The target is large ribosomal subunit protein bL12.

Target sequence: MELAELVKAMEKKFGVSAAVPMMAGGAAGAGEEKTEFDVLLKAAGGQKINVIKAVREITSLGLKEAKDLVEGAPKVVREKVKKVEAEEMKKKLEEAGATAELQ

Starting binder: SPMTKEEINADYMTVSNLYLNLKAVIKEFEKNGGKKSSDEYKDMIYYLKLAAKFMDKYIRMFDEAEAAQ

Structure prediction before any mutation:
């Protein structure tokens, strides 16, 4: 299957497009106390491709930038993220096999 | 003919945006009480996994293109 066929099928079936996701950079909810965290990728682990994909779920980075970030761990992946989102991002990185921390 | 790194990245961003937008649709479907046993849900999961396989392919292709330079 070619990429163009996949794009057309997903658009027709689900109404999704290749447009930049609406949740990029947006976070809801007000915080109190320490309400913003940096998400640190401490170590990539043994599943580099999965970690690169997880980085795409939590950043807008292109392939080179995402690859460089994962290979250069420890690196901060996101800055000043609200607690609930930061914990979700940490979980996504950990599910991909990485080690992550909130700072 | 071989894709350039720029073309690989463009296709990666295309499919990764589709992947993320479909994840949002799945999340909304579940939030609205959609059943994981439904044919609609199973179809969404099928295409989500297919998009993820495309992402894996483009990451590997990008690594190969970088190694060739």
């Amino acid at each position: 299957m070619e990429l163009a066929e996949l794009v057309k099928a997903m658009e027709k079936k689900f109404g999704v497009s290749a447009a930049v996701p609406m949740m990029a950079g947006g976070a809801a909810g007000a915080g109190e106390e320490k309400t913003e965290f940096d998400v640190l990728l401490k170590a990539a682990g043994g599943q580099k491709i999965n970690v690169i994909k997880a980085v795409r779920e939590i950043t807008s980075l292109g392939l080179k930038e995402a690859k460089d970030l994962v290979e250069g761990a420890p690196k901060v992946v996101r800055e000043k993220v609200k607690k609930v989102e930061a914990e979700e991002m940490k979980k996504k990185l950990e599910e991909a096999g990485a080690t992550a921390e909130l700072q | 003919s071989p894709m350039t790194k720029e073309e690989i990245n463009a296709d990666y961003m295309t499919v990764s945006n589709l992947y993320l937008n479909l994840k949002a649709v799945i999340k909304e479907f579940e939030k609205n009480g959609g059943k994981k046993s439904s044919d609609e849900y199973k179809d969404m999961i099928y295409y989500l996994k297919l998009a993820a396989k495309f992402m894996d392919k483009y990451i590997r292709m990008f690594d190969e293109a970088e190694a060739a330079q």

Every structure and binding effect described here is computed rather than measured.

## Round 1

The binder takes three mutations: Tyr12 to Met, Tyr19 to Ile and Leu50 to Tyr. On the target, Tyr12 touches Arg56 and Leu63, Tyr19 touches Glu57, and Leu50 touches Met1 and Leu6.

Predicted binding is greatly reduced, so the starting design remains the incumbent. No reliable pose emerges to explain why.

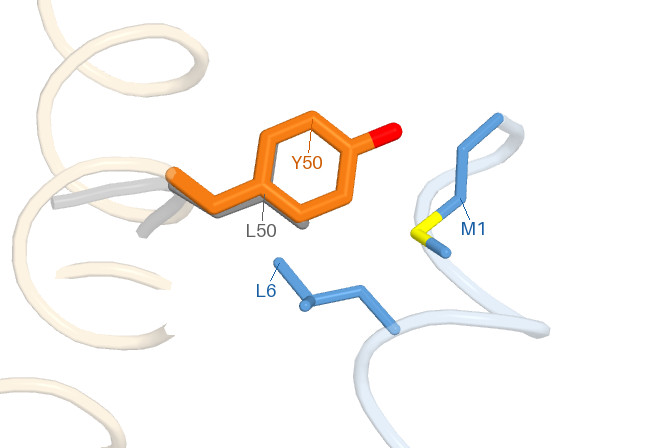
Leu50 to Tyr, overlaid on the incumbent's pose near target Met1 and Leu6, with the old side chain gray, the new orange and the target blue. Dashes in these pictures mark polar contacts in a single prediction; some don't hold up in repeat predictions, and the text doesn't count them.

## Round 2

Lys5 goes to Leu, Thr14 to Ile and Phe62 to His. Lys5 has no steady partner, Thr14 rests against target Leu3 and Ala18, and Phe62 against target Leu63 and Lys64.

Predicted affinity increases sharply, making this the incumbent. Ile14 keeps the same neighbors and may suit their nonpolar side chains better. His62 adds a hydrogen bond to target Lys67, which phenylalanine's ring cannot make. Either could contribute, and Leu5, though still without a partner, cannot be excluded.

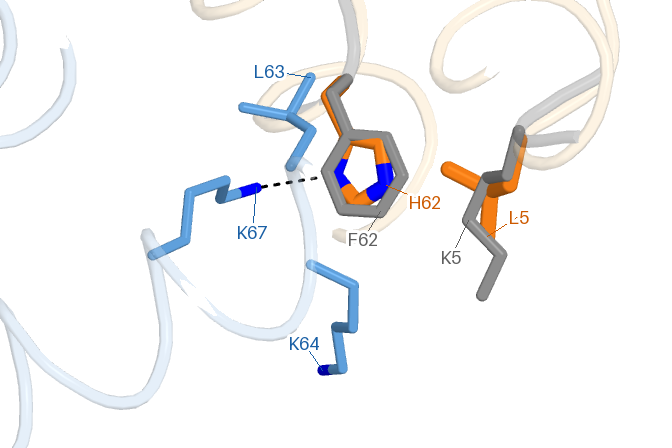
Phe62 to His and Lys5 to Leu, with target Leu63, Lys64 and Lys67.

## Round 3

Leu22 to Glu changes a contact with target Met10 and Phe14, and Arg60 to Val one with target Ile49.

The variant is predicted to bind worse. The pose shifts and Val60 loses its contact. Glu22 stays against the same hydrophobic pair, probably a costly place for a charge.

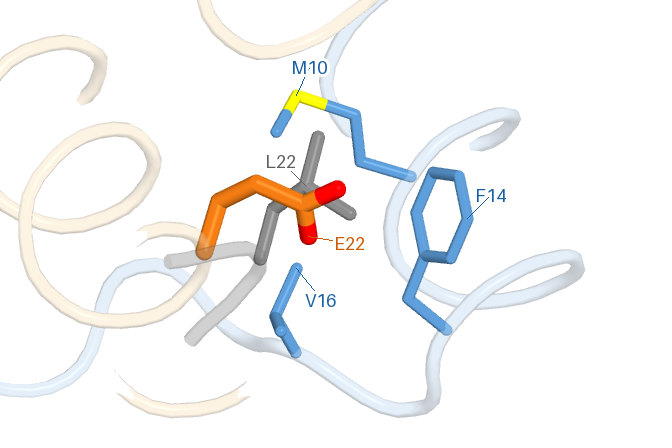
Leu22 to Glu, with target Met10, Phe14 and Val16.

## Round 4

Next come Leu20 to Tyr, Val25 to Leu and Asp56 to Tyr. On the target, Leu20 meets Pro21, Arg56 and Glu57, Val25 grazes Phe14 and Val16, and Asp56 touches Ile49 and forms a salt bridge with Lys53.

The predicted effect is strongly negative, with no dependable pose. Extra bulk or the removed charge could be responsible.

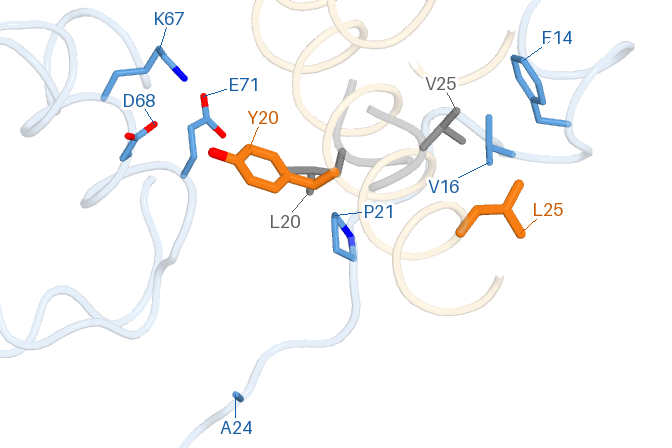
Leu20 to Tyr and Val25 to Leu, with target residues including Phe14, Val16 and Pro21.

## Round 5

The mutations are Leu5 to Lys, Asp11 to Asn and Leu20 to Arg. Leu5 lacks a steady contact, Asp11 touches target Leu3, and Leu20 lies against target Pro21, Arg56 and Glu57.

Predicted affinity decreases steeply. Asn11 retains its contact. In a shifted pose, Arg20 keeps target Pro21 but approaches target Lys48, suggesting charge repulsion.

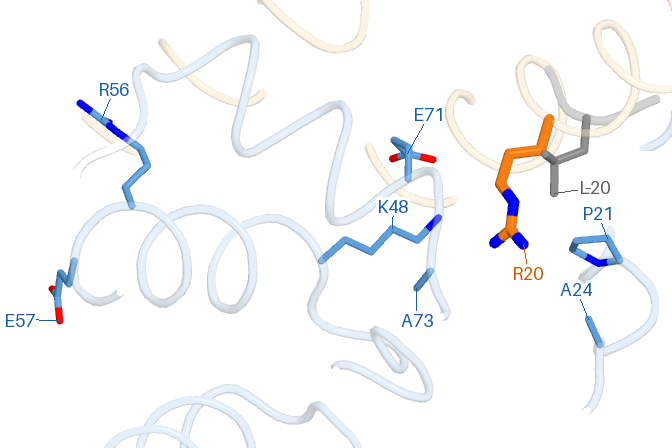
Leu20 to Arg, with target residues including Pro21, Lys48, Arg56 and Glu57.

## Round 6

Asn9 to Gln comes with Glu64 to Ala. Asn9 hydrogen-bonds to the backbone of target Leu63, while binder Glu64 has no steady partner.

Predicted binding is improved, and both mutations join the incumbent. Gln9 loses the hydrogen bond and only brushes target Leu63 and Lys64, and Ala64 gains no partner, so contacts don't explain the result. Both new residues generally favor helices, which might help.

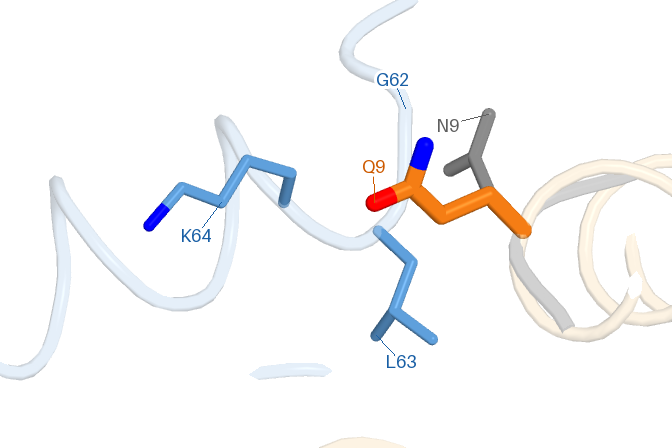
Asn9 to Gln, with target Gly62, Leu63 and Lys64.

## Round 7

Ile14 goes to Gln, Lys23 to Arg and Asp43 to Ser. On the target, Ile14 touches Leu3 and Ala18, Lys23 pairs with Glu57, and Asp43 pairs with Lys13 beside Phe14.

This design is predicted to bind much worse. Both salt bridges disappear and Gln14 loses target Leu3, losses that plausibly add up.

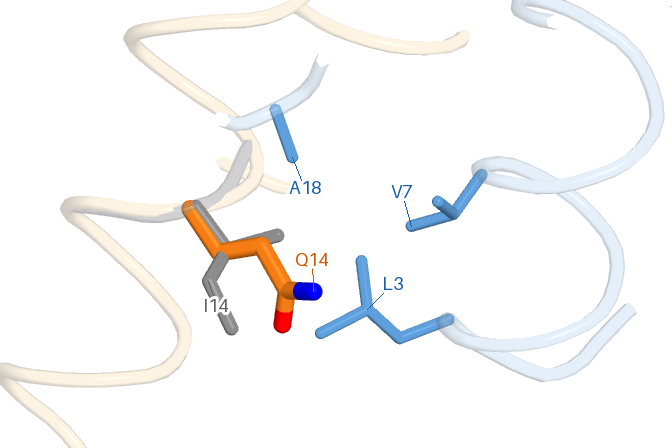
Ile14 to Gln near target Leu3, Val7 and Ala18, with the incumbent overlaid on the new pose.

## Round 8

This round combines Met13 to Val, Asp56 to Ser and Glu66 to Asp. Met13 skims target Arg56 and the Ser60–Gly62 loop. Asp56 bridges to target Lys53, and Glu66 to target Lys64 and Lys67.

Predicted binding is heavily reduced, and the pose is uncertain. Removing one acid and shortening another may weaken their pairing with the lysines.

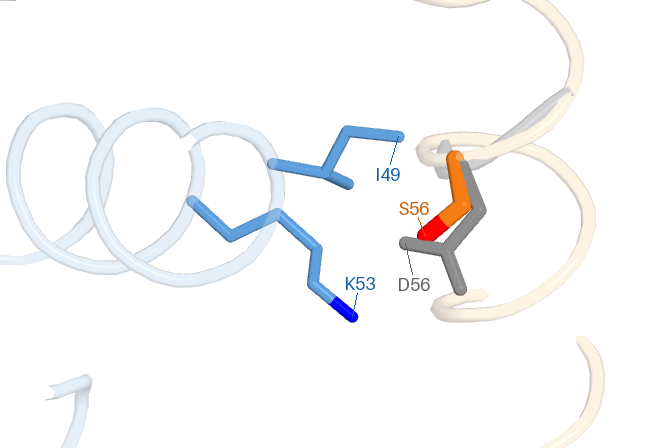
Asp56 to Ser, overlaid on the incumbent's pose near target Ile49 and Lys53.

## Round 9

Asn17 to Met and Leu18 to Met accompany Ala51 to Tyr. On the target, Asn17 hydrogen-bonds to Arg56 and the Ala18 backbone, Leu18 nestles among Val7, Met10 and Val16–Ala18, and Ala51 grazes Leu6 and Met10.

The predicted effect is negative. Met18 keeps its neighbors and Tyr51 gains a hydrogen bond to the target's Leu6 backbone. However, the pose shifts and Met17 loses asparagine's hydrogen bonds, perhaps outweighing that gain.

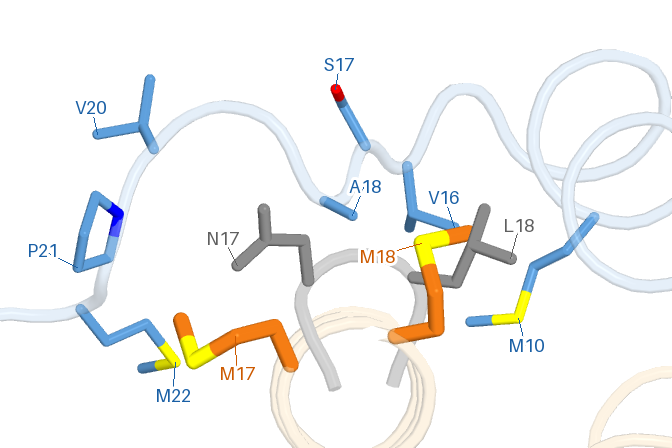
Leu18 to Met and Asn17 to Met, with target residues including Met10, Ala18 and Pro21.

## Round 10

Asn21 goes to Phe, Leu22 to Gln and Asp63 to Glu. On the target, Asn21 hydrogen-bonds to the Ser17 and Ala19 backbone, Leu22 touches Met10 and Phe14, and Asp63 pairs with Lys48 and Lys67.

Predicted affinity decreases greatly. Phe21 forfeits the backbone bonds, Gln22 puts a polar group against hydrophobic neighbors, and Glu63 switches to target Arg56. Any of these could hurt.

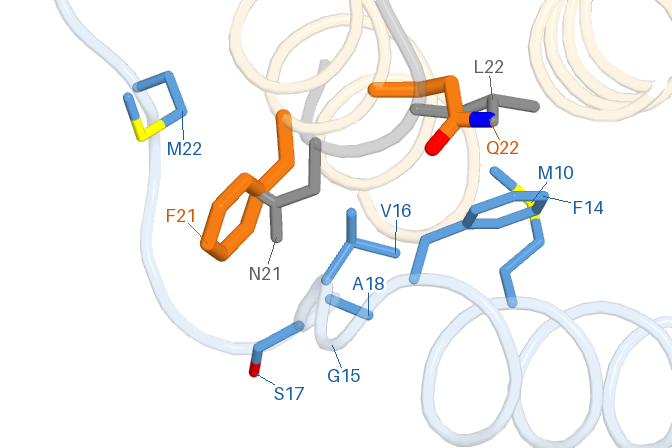
Asn21 to Phe and Leu22 to Gln, with target residues including Met10, Phe14 and Ser17.

## Round 11

Met13 to Trp enlarges a residue skimming target Arg56 and the adjoining loop. Asp63 to Lys reverses the charge facing target Lys48 and Lys67.

The pair is predicted to bind far worse and yields no trustworthy pose. Repulsion between lysines is a plausible cause, as is crowding by tryptophan.

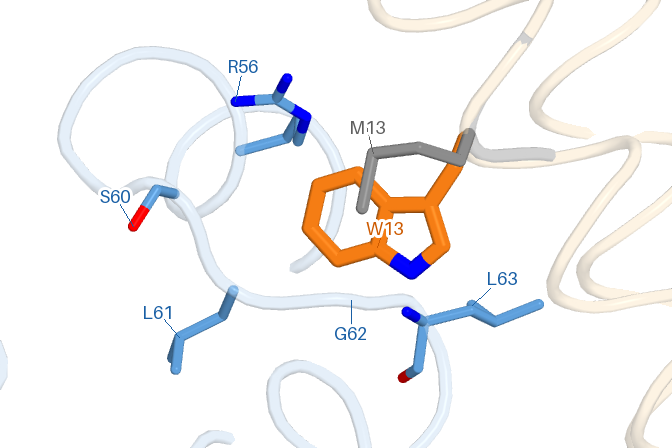
Met13 to Trp, overlaid on the incumbent's pose near target Arg56 and Ser60–Leu63.

## Round 12

Here the mutations are Asn17 to Ile, Phe54 to Tyr and Arg60 to Gln. On the target, Asn17 bonds to Ala18 and Arg56, Phe54 covers Met1–Leu3 and Leu6, and Arg60 touches Ile49.

Predicted binding is sharply reduced. In a shifted pose, Tyr54 hydrogen-bonds to the target's Met1 backbone but leaves Glu2 and Leu3, and Gln60 has no steady partner. Ile17 loses the hydrogen bonds, again suggesting that asparagine matters here.

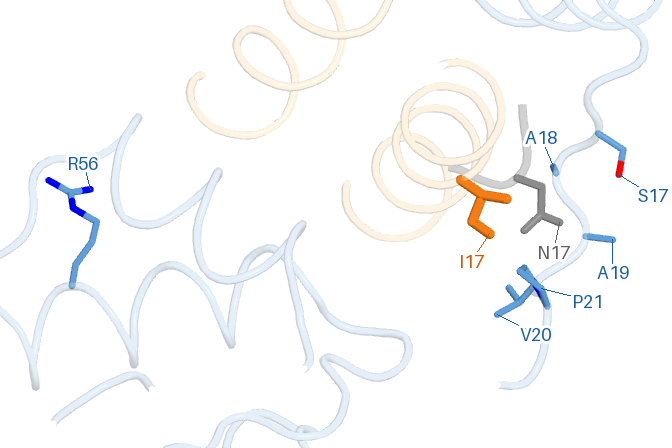
Asn17 to Ile, with target Ser17–Pro21 and Arg56.

## Round 13

Asp43 to Glu joins two reversions, His62 to Phe and Ala64 to Glu. Asp43 pairs with target Lys13, His62 touches target Leu63 and Lys64 and bonds to Lys67, and Ala64 has no steady contact.

The predicted effect is large and negative. Glu43 preserves the salt bridge, whereas Phe62 trades histidine's partners for target Ile49. This supports a role for His62 without isolating it.

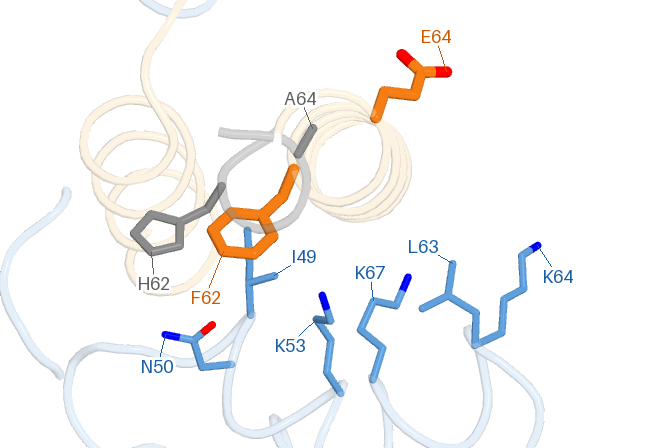
His62 to Phe and Ala64 to Glu, with target residues including Ile49, Leu63 and Lys67.

## Round 14

Met13 goes to Lys, Leu20 to Asn and Ile59 to Glu. On the target, Met13 grazes Arg56, Leu20 meets Pro21, Arg56 and Glu57, and Ile59 sits against Ile49, Ile52 and Leu63.

A large decrease in predicted affinity follows, without a reliable pose. All three changes replace nonpolar side chains, and glutamate seems especially ill-suited to its hydrophobic patch.

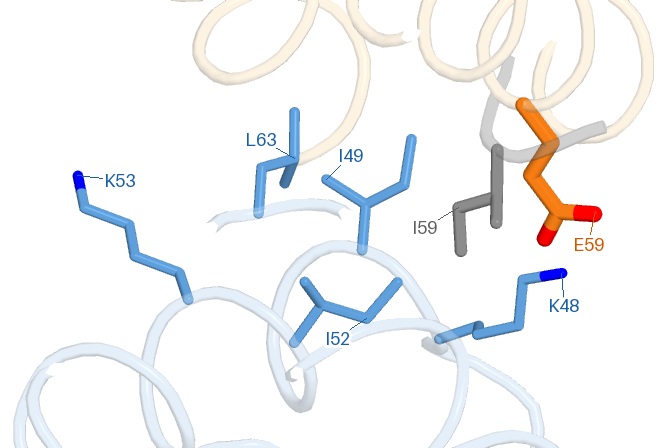
Ile59 to Glu, with target residues including Ile49, Ile52 and Leu63.

## Round 15

Val15 to Gln, Asn17 to Ile and Tyr47 to Phe arrive together. On the target, Val15 touches Leu3, Asn17 bonds to Ala18 and Arg56, and Tyr47 lies along Leu6, Ala9, Met10, Lys13 and Phe14.

The variant is predicted to bind much worse and cannot be placed with confidence. Losing Asn17 may again contribute, though it never changes alone.

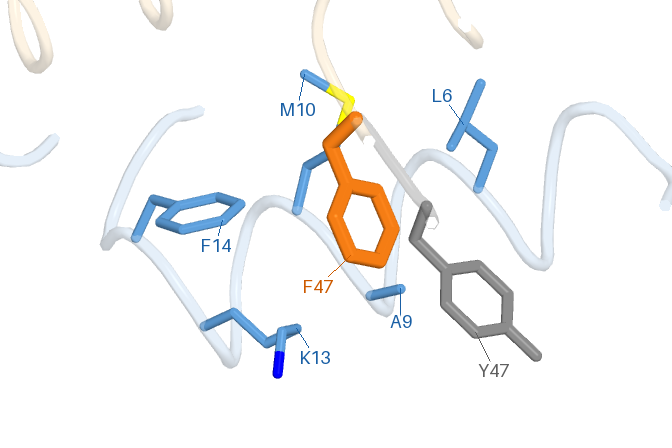
Tyr47 to Phe, with target Leu6, Ala9, Met10, Lys13 and Phe14.

## Round 16

Gln9 to Met alters a light contact with target Leu63 and Lys64. Met55 to Arg replaces a side chain resting on target Lys53.

Predicted binding is greatly reduced. Arginine may repel that lysine, but there is no dependable pose to confirm it.

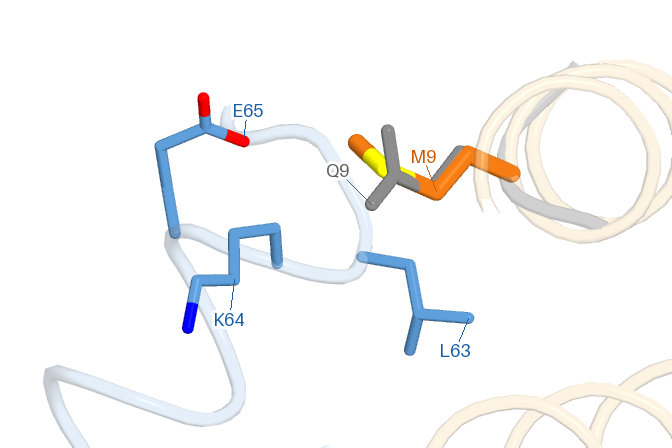
Gln9 to Met, overlaid on the incumbent's pose near target Leu63, Lys64 and Glu65.

## What the predictions favor

The best design is the incumbent from round 6, predicted to bind far better than the start. It carries Lys5 to Leu, Asn9 to Gln, Thr14 to Ile, Phe62 to His and Glu64 to Ala.

Final binder: SPMTLEEIQADYMIVSNLYLNLKAVIKEFEKNGGKKSSDEYKDMIYYLKLAAKFMDKYIRMHDAAEAAQ

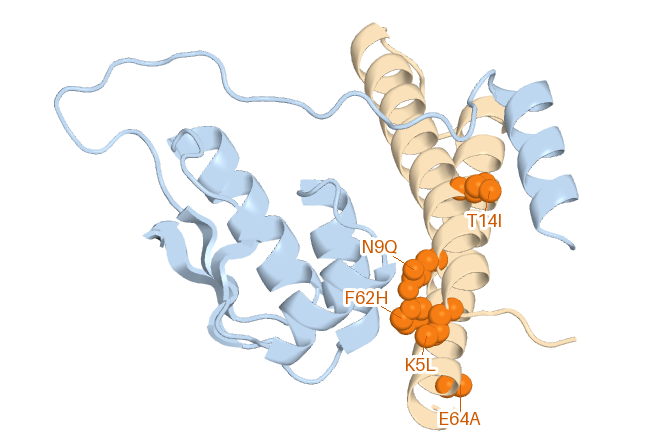
The final complex, with the target pale blue, the binder pale orange and the mutated side chains as orange spheres.

Because the mutations come in groups, preferences at single positions are inferences. Against the target's N-terminal helix, the predictions favor hydrophobic or aromatic binder residues: Ile14, Leu18, Leu22, Tyr47, Leu50 and Phe54. Binder Leu20 and Ile59 supply further nonpolar packing, against target Pro21 and the patch around Ile52 respectively.

The target's Ser17–Ala19 loop offers backbone hydrogen bonds, suited to the small amides of binder Asn17 and Asn21. Target lysines favor acids at binder positions 43, 56, 63 and 66, plus a hydrogen-bonding histidine at 62, while binder Lys23 complements target Glu57.

The predictions argue against giving the binder polar or charged replacements for Ile14, Leu20, Leu22 or Ile59, hydrophobic replacements for Asn17 or Asn21, or positive charges at 55 and 63, where it faces the target's lysines.